The target was a toxin from Rhodobacterales, possibly a single domain of it: MPETPKEVRLSPRAVSDLEAIWLYTFETWSLEQAETYHRSIIARLDRLARGELDGADAGHIRARYRKLAVGSHIAFYRETDFGVEVIRILHQAMDFDRHF

The starting binder was a nanobody, numbered sequentially along its chain: QVQLQESGGGLVQAGGSLRLSCAASGSTYGILLTGWYRQAPGKEREFVAGILSSGSTVYADSVKGRFTISRDNAKNTVYLQMNSLKPEDTAVYYCAVLILVSRSGGEPDSSPLTYWGQGTQVTVSS

The predicted pose of the binder on its target:
């Protein structure tokens, strides 16, 4: 019996987070770095959705939230029937409580 | 898959203007960035301008103040208005998109996140 493929879905705020990451990386480093870093983030999220990676509990932020390091950022997500929904992608040095 | 169609290239005198269009069709779901790149003969492809999903714009230094990127969401089309053209702007101009959304359908890591158009020639005569 074939299983339904698992997906990564991004909240509107997570889309904005990825946009800001791309722009910051472009301005600080280069276009090439911005594209490479973006691909690396998406690749890790795909592996997460496929069950090849597992995050850590982030229930202190909100019940059922989990977190996964993606480069210098932390992806906050919840597990769903379709795979994962990414809520935020925040720089590892941020005060996370102020961004939820 | 997303398909990109550029148009608006041509021959123009130095100091003139052209407007390039990049129409996106097919699966346009989850575009993070639409950008313009150019490649002159014998040179590497270089970034010109980009517009993010939010509408924020970025420009290469060589075109700031002369080129303006904009978007018409109703038509899924991104424009590059090129003013005060110089002979060194002569190149094939390519539209490209960077995709946010992970592919559905279960295949690991094989789908590209960057899709390119076929290119349109811009020639600026002195």
């Amino acid at each position: 019996m074939p299983e339904t493929p698992k997906e990564v879905r991004l909240s509107p705020r997570a889309v904005s987070d990825l946009e800001a990451i791309w722009l910051y990386t472009f301005e600080t480093w280069s276009l090439e770095q911005a594209e490479t870093y973006h691909r690396s983030i998406i690749a890790r999220l795909d592996r997460l959705a496929r069950g090849e990676l597992d995050g850590a509990d982030a229930g202190h932020i909100r019940a059922r939230y989990r977190k996964l390091a993606v480069g210098s950022h932390i992806a906050f997500y919840r597990e769903t029937d379709f795979g994962v929904e990414v809520i935020r992608i925040l720089h590892q040095a941020m005060d996370f409580d102020r961004h939820f | 898959q997303v398909q990109l169609q550029e148009s608006g290239g041509g021959l123009v005198q130095a100091g003139g203007s052209l407007r390039l269009s990049c129409a996106a069709s097919g699966s346009t779901y989850g575009i993070l960035l639409t950008g313009w790149y150019r490649q002159a003969p014998g040179k590497e492809r270089e970034f010109v301008a980009g517009i993010l999903s939010s509408g924020s714009t970025v420009y290469a230094d060589s075109v700031k103040g002369r080129f303006t990127i904009s978007r018409d969401n109703a038509k899924n089309t991104v424009y590059l208005q090129m003013n005060s053209l110089k002979p060194e702007d002569t190149a094939v101009y390519y539209c490209a998109v960077l995709i946010l959304v992970s592919r559905s359908g279960g295949e690991p890591d094989s789908s590209p996140l960057t899709y390119w158009g076929q290119g349109t020639q811009v020639t600026v005569s002195s």

Every structure and binding outcome here was computed rather than measured.

The first trial made L113T in CDR3, and the binder was predicted to bind less avidly. Leucine had rested against the target's R39 and I42, whereas threonine kept only R39. The shorter, more polar side chain probably left the greasy surface of I42 uncovered.

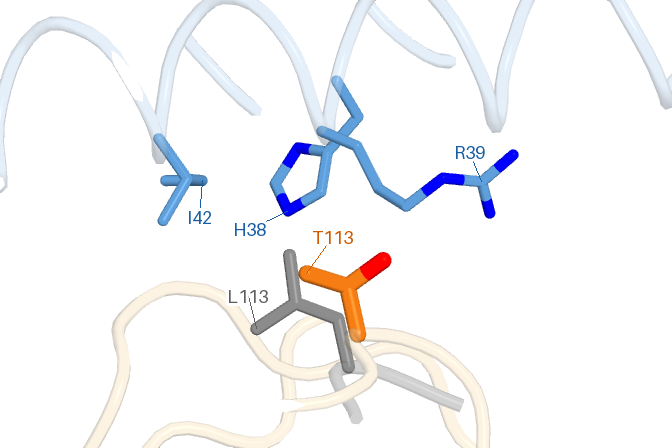
L113T beside target H38, R39 and I42, with the old side chain gray, the new one orange and target residues blue. Throughout, dashed lines are the polar contacts of just the one model drawn; a bond that most other predictions lack is treated as absent in the text.

The second trial combined V58P in CDR2 with S102T in CDR3, and this mutant was expected to bind less avidly than the parent, our best design so far. Proline kept the target's F26 but traded W22 for L23. Threonine gave up serine's hydrogen bond to target D46 and touched V8 instead. Either substitution could have been responsible.

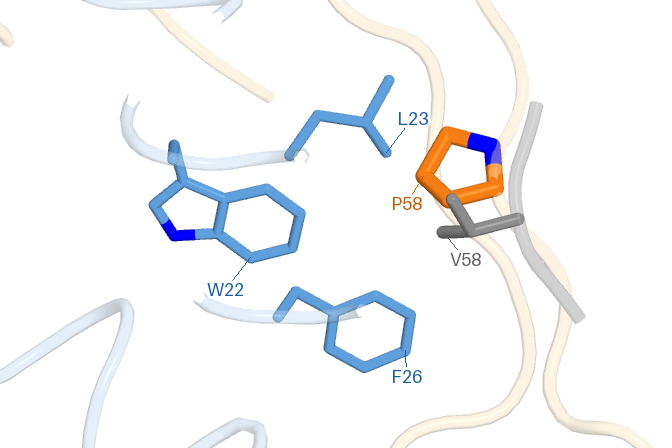
V58P with target W22, L23 and F26.

With L52V in CDR2, the predicted association deteriorated. Leucine had spanned the target's E19, W22 and L23, but valine no longer reached W22. The binder shifted, rearranging its CDR3 contacts, and I99 lost its backbone hydrogen bond to target H38. Leucine's reach apparently helped seat the whole nanobody.

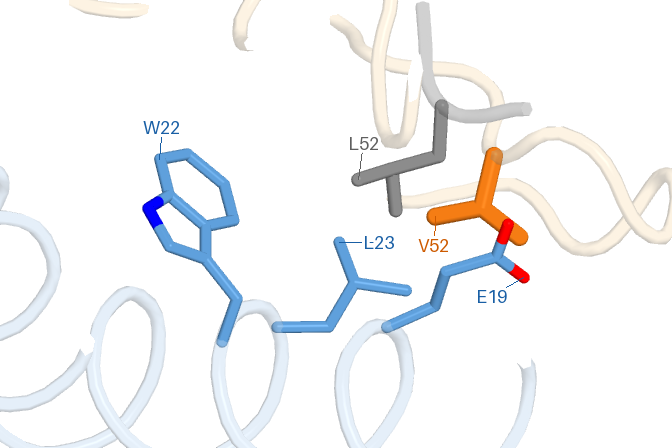
L52V with target E19, W22 and L23.

Next came L52N in CDR2 with L100W in CDR3, and the modelled grip loosened sharply. No reliable pose emerged. Binder L100 had nestled against the target's L10, V15 and L18. Tryptophan may have crowded that patch, or polar asparagine may have been a poor partner for target W22 and L23.

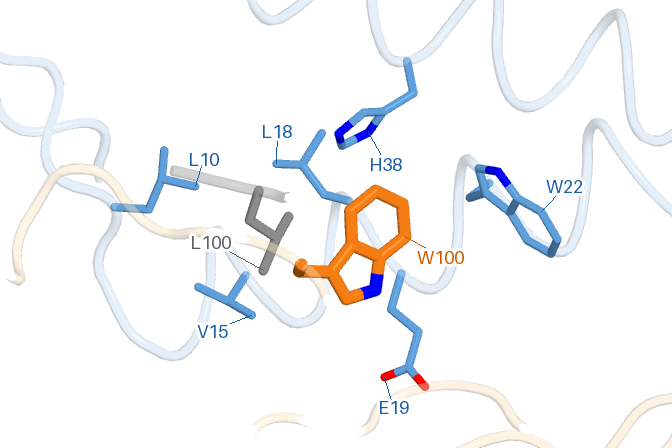
L100W with target L10, V15, L18, E19, W22 and H38.

With S102K and T114A, both in CDR3, the binder was predicted to bind less avidly. Lysine replaced serine's hydrogen bond to target D46 with a salt bridge. Alanine lost threonine's faint touch on target R39, and binder L98 came away from target H38. Opposite charges attract, but pairing them means shedding water, so a salt bridge need not bring a net gain.

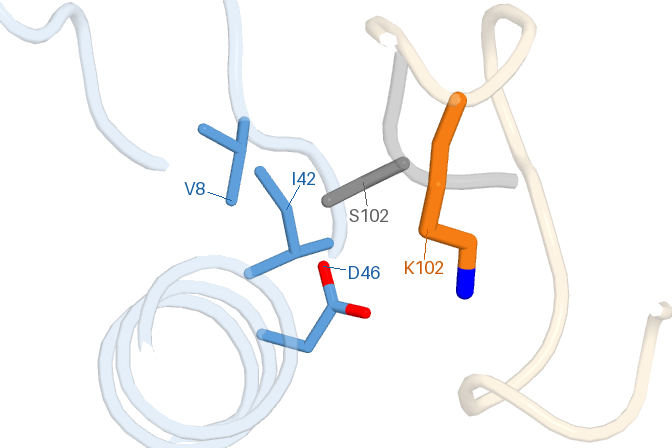
S102K with target V8, I42 and D46.

The V58Y mutant, in CDR2, was expected to bind far less avidly than the parent. Valine had fitted against the target's W22 and F26, while tyrosine left the complex without a dependable pose. Aromatic rings often pack well together, but there was probably no room here for another.

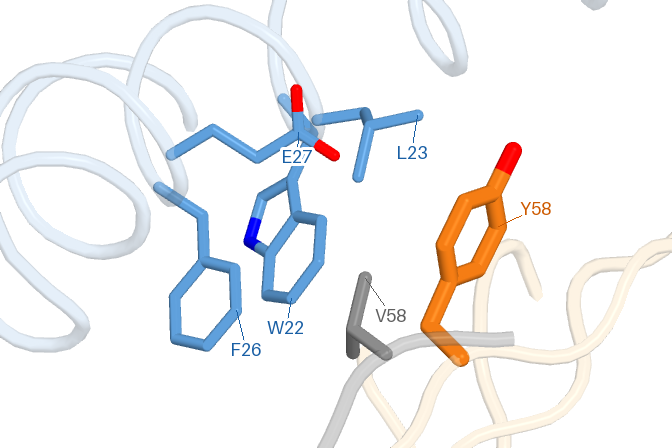
V58Y with target W22, L23, F26 and E27.

With L32R in CDR1 and L52F in CDR2, the predicted association deteriorated severely, and the binder could not be placed with confidence. Both leucines had lain against target E19 and W22, with L32 also meeting H38. Burying a charge or inserting a ring could each have disturbed that fit.

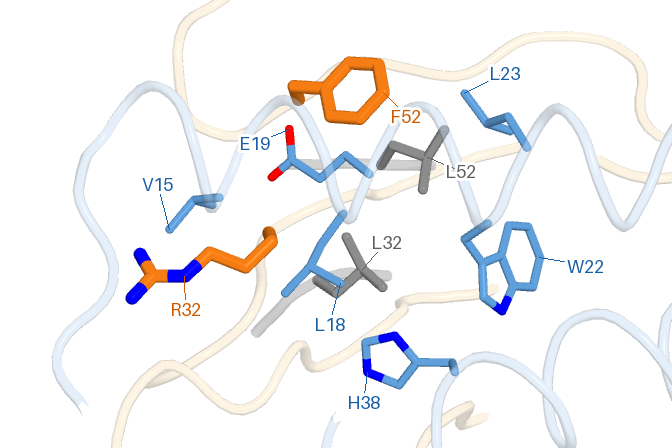
L32R and L52F with target V15, L18, E19, W22, L23 and H38.

When L32I in CDR1 was paired with S56D in CDR2, the modelled grip loosened. Isoleucine kept target E19 but lost W22 and H38. Position 56 made no lasting contact before or after. The binder moved, breaking the hydrogen bonds from its S54 to target E19 and parting its P108 from target R50. Isoleucine branches closer to the backbone than leucine, a plausible cause, though the added negative charge may also have mattered.

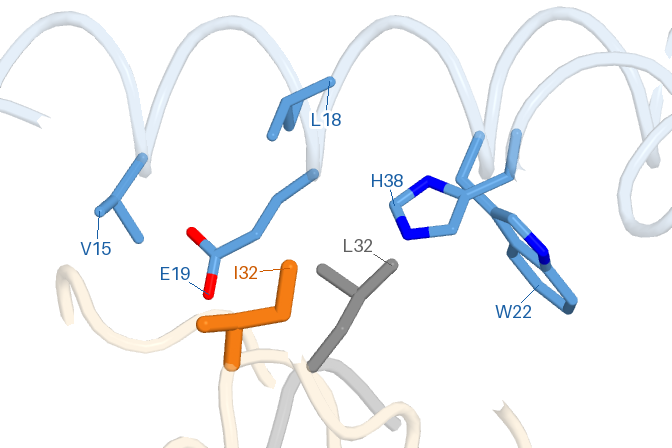
L32I with target V15, L18, E19, W22 and H38.

With L100M in CDR3, the binder was predicted to bind much as before. Methionine kept the target's L10 and V15 while letting go of L18. A flexible hydrophobic side chain of similar size seemed to serve about equally well, and the parent kept its leucine.

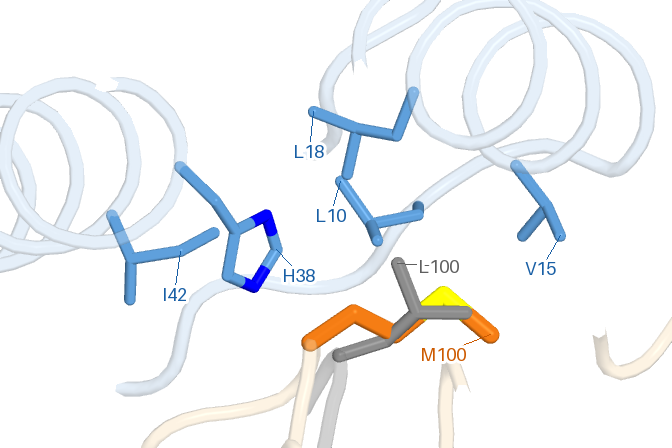
L100M with target L10, V15, L18, H38 and I42.

The S110P mutant, in CDR3, was expected to bind more avidly than the parent. Neither serine nor proline made steady contact with the target, so the contacts did not explain it. Proline restricts the backbone and may have steadied this long loop. S110P was carried forward into the new parent.

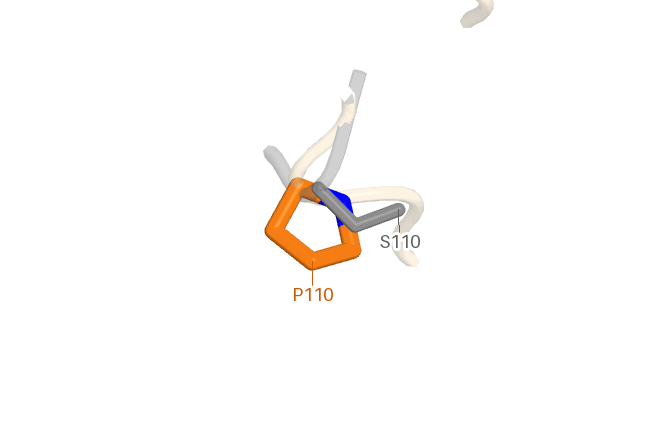
S110P, with no target residue near enough to be drawn.

With S102N in CDR3, the predicted association deteriorated severely. In this parent, serine only grazed the target's I42 and D46, and asparagine held neither. That small loss hardly accounted for the result. Since every larger replacement had appeared in a poorer design, the loop may have needed something small here.

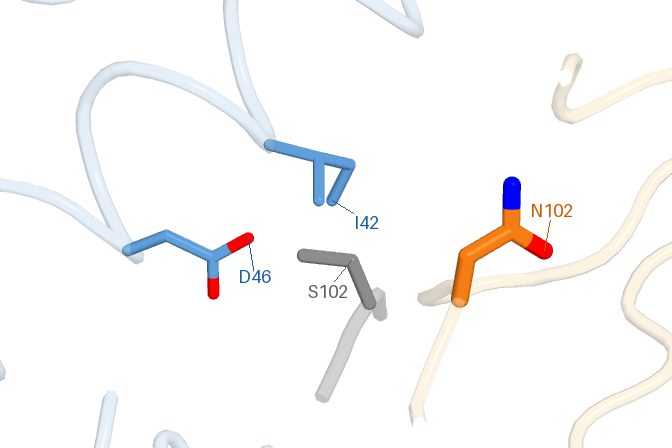
S102N with target I42 and D46.

With L98A, also in CDR3, the modelled grip loosened sharply. Leucine had leaned on the target's H38, and the alanine variant had no trustworthy pose. Trimming the side chain to a methyl group probably left a gap at the base of the loop.

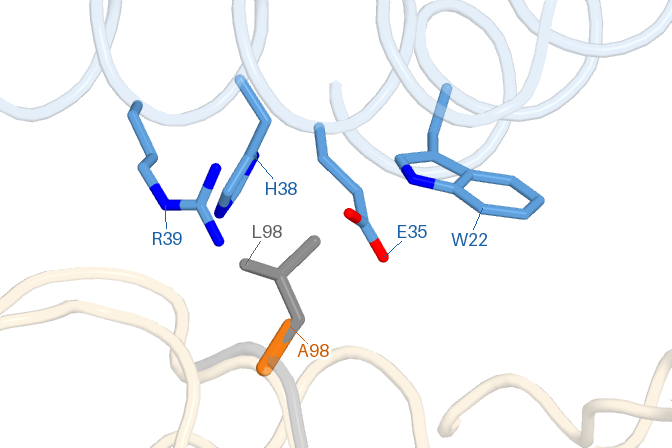
L98A, laid onto the earlier design's pose, with target W22, E35, H38 and R39.

With L33V in CDR1 and S104P in CDR3, the binder was predicted to bind more avidly. Valine preserved the contact with target W22, while proline dropped serine's glancing contacts with target K6 and D46. Nearby, binder L32 took over target L18 from L100, whose backbone gained a hydrogen bond to target H38, and binder R103 settled against D46. The loops seemed to have reseated, though neither substitution could be credited alone. Both joined S110P in the parent.

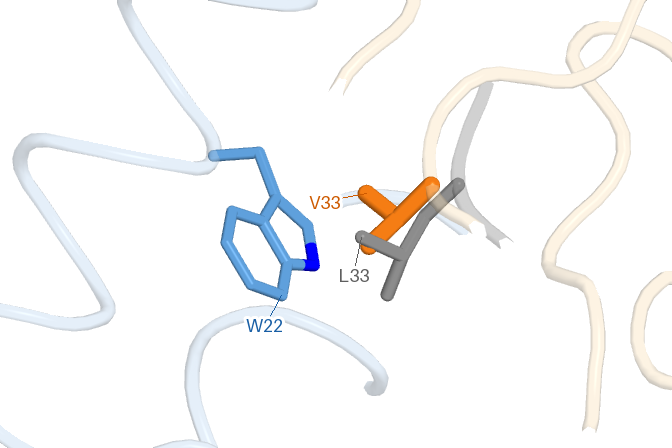
L33V with target W22.

The L32F mutant, in CDR1, was expected to bind less avidly than the parent. Phenylalanine touched the same target residues as leucine: L18, E19, W22 and H38. Elsewhere, however, binder L98 lost target E35, and binder R103 lost its hydrogen bond to the backbone of target K6. The larger ring may have nudged CDR3 out of place.

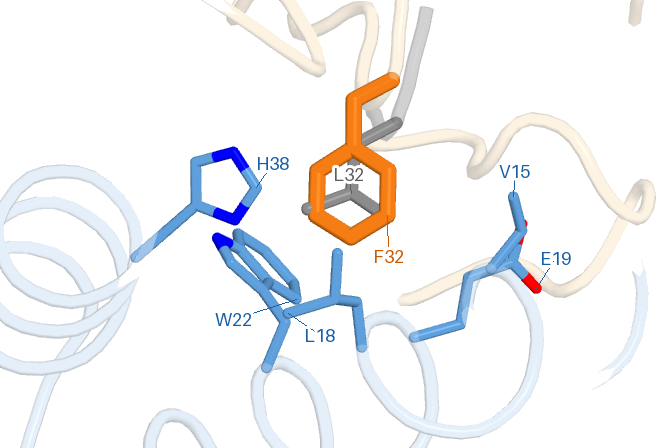
L32F with target V15, L18, E19, W22 and H38.

With L32F again, now alongside P108S in CDR3, the predicted association deteriorated severely. Phenylalanine kept the same partners, the same L98 and R103 contacts disappeared, and serine lost proline's light touch on target R50. The drop exceeded that of L32F alone, suggesting that P108S added a cost, perhaps by making the loop floppier.

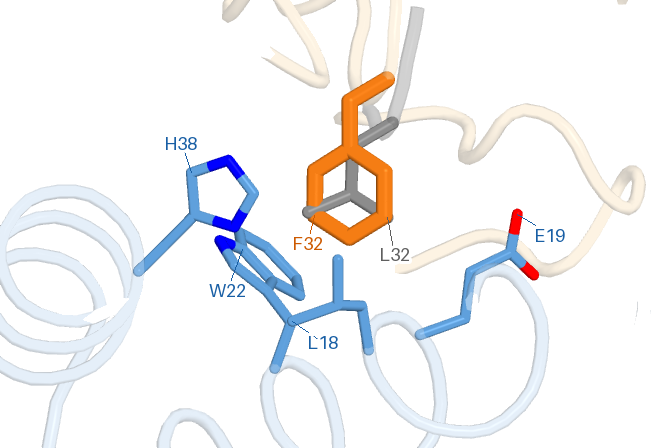
L32F with target L18, E19, W22 and H38.

With E107P in CDR3, the modelled grip loosened. Neither residue held a steady target contact, but binder R103 came away from the target's K6 backbone and D46. It also left the like-charged target R50, which was evidently not enough compensation. Proline here may have bent the loop unfavorably.

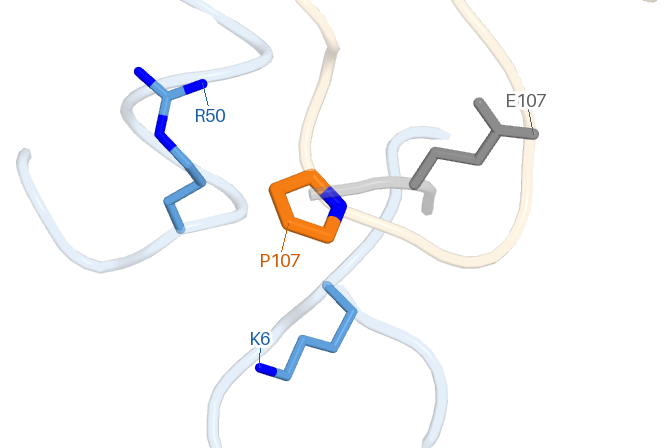
E107P with target K6 and R50.

The best design overall carried L33V, S104P and S110P. It had a confidently modelled interface and was predicted to bind far better than the starting nanobody: QVQLQESGGGLVQAGGSLRLSCAASGSTYGILVTGWYRQAPGKEREFVAGILSSGSTVYADSVKGRFTISRDNAKNTVYLQMNSLKPEDTAVYYCAVLILVSRPGGEPDPSPLTYWGQGTQVTVSS

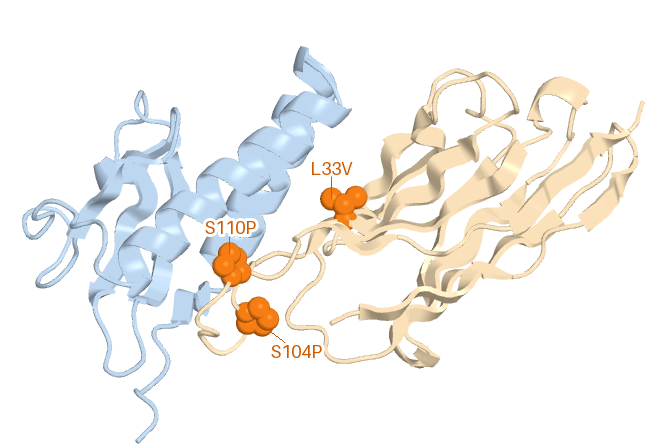
The final complex, with the target pale blue, the binder pale orange and side chains that differ from the start as orange spheres.

So what did this target want? The predictions favored closely fitted hydrophobic side chains around its helical W22: leucines at binder positions 32 and 52, and valines at 33 and 58. Framework Y37 and F47, never varied, covered target L31, with F47 also meeting F26. In CDR3, the predictions favored L98 against target E35 and H38, leucine or methionine at 100 against L10 and V15, and L113 against R39 and I42.

Polar contacts completed the modelled interface. Binder S53 and S54 bonded to target E19, the backbone at 99 and 100 to H38, a small serine at 102 to D46, R103 to the K6 backbone, and T114 to R39. Prolines at 104, 108 and 110 belonged to the favored loop, but one at 107 was disfavored.

The predictions argued against shortening the leucines at 52, 98 or 113, putting aromatic rings at 32 or 58, and enlarging 102. The computed gains came with the central packing preserved and, it seemed, the loops better arranged around it.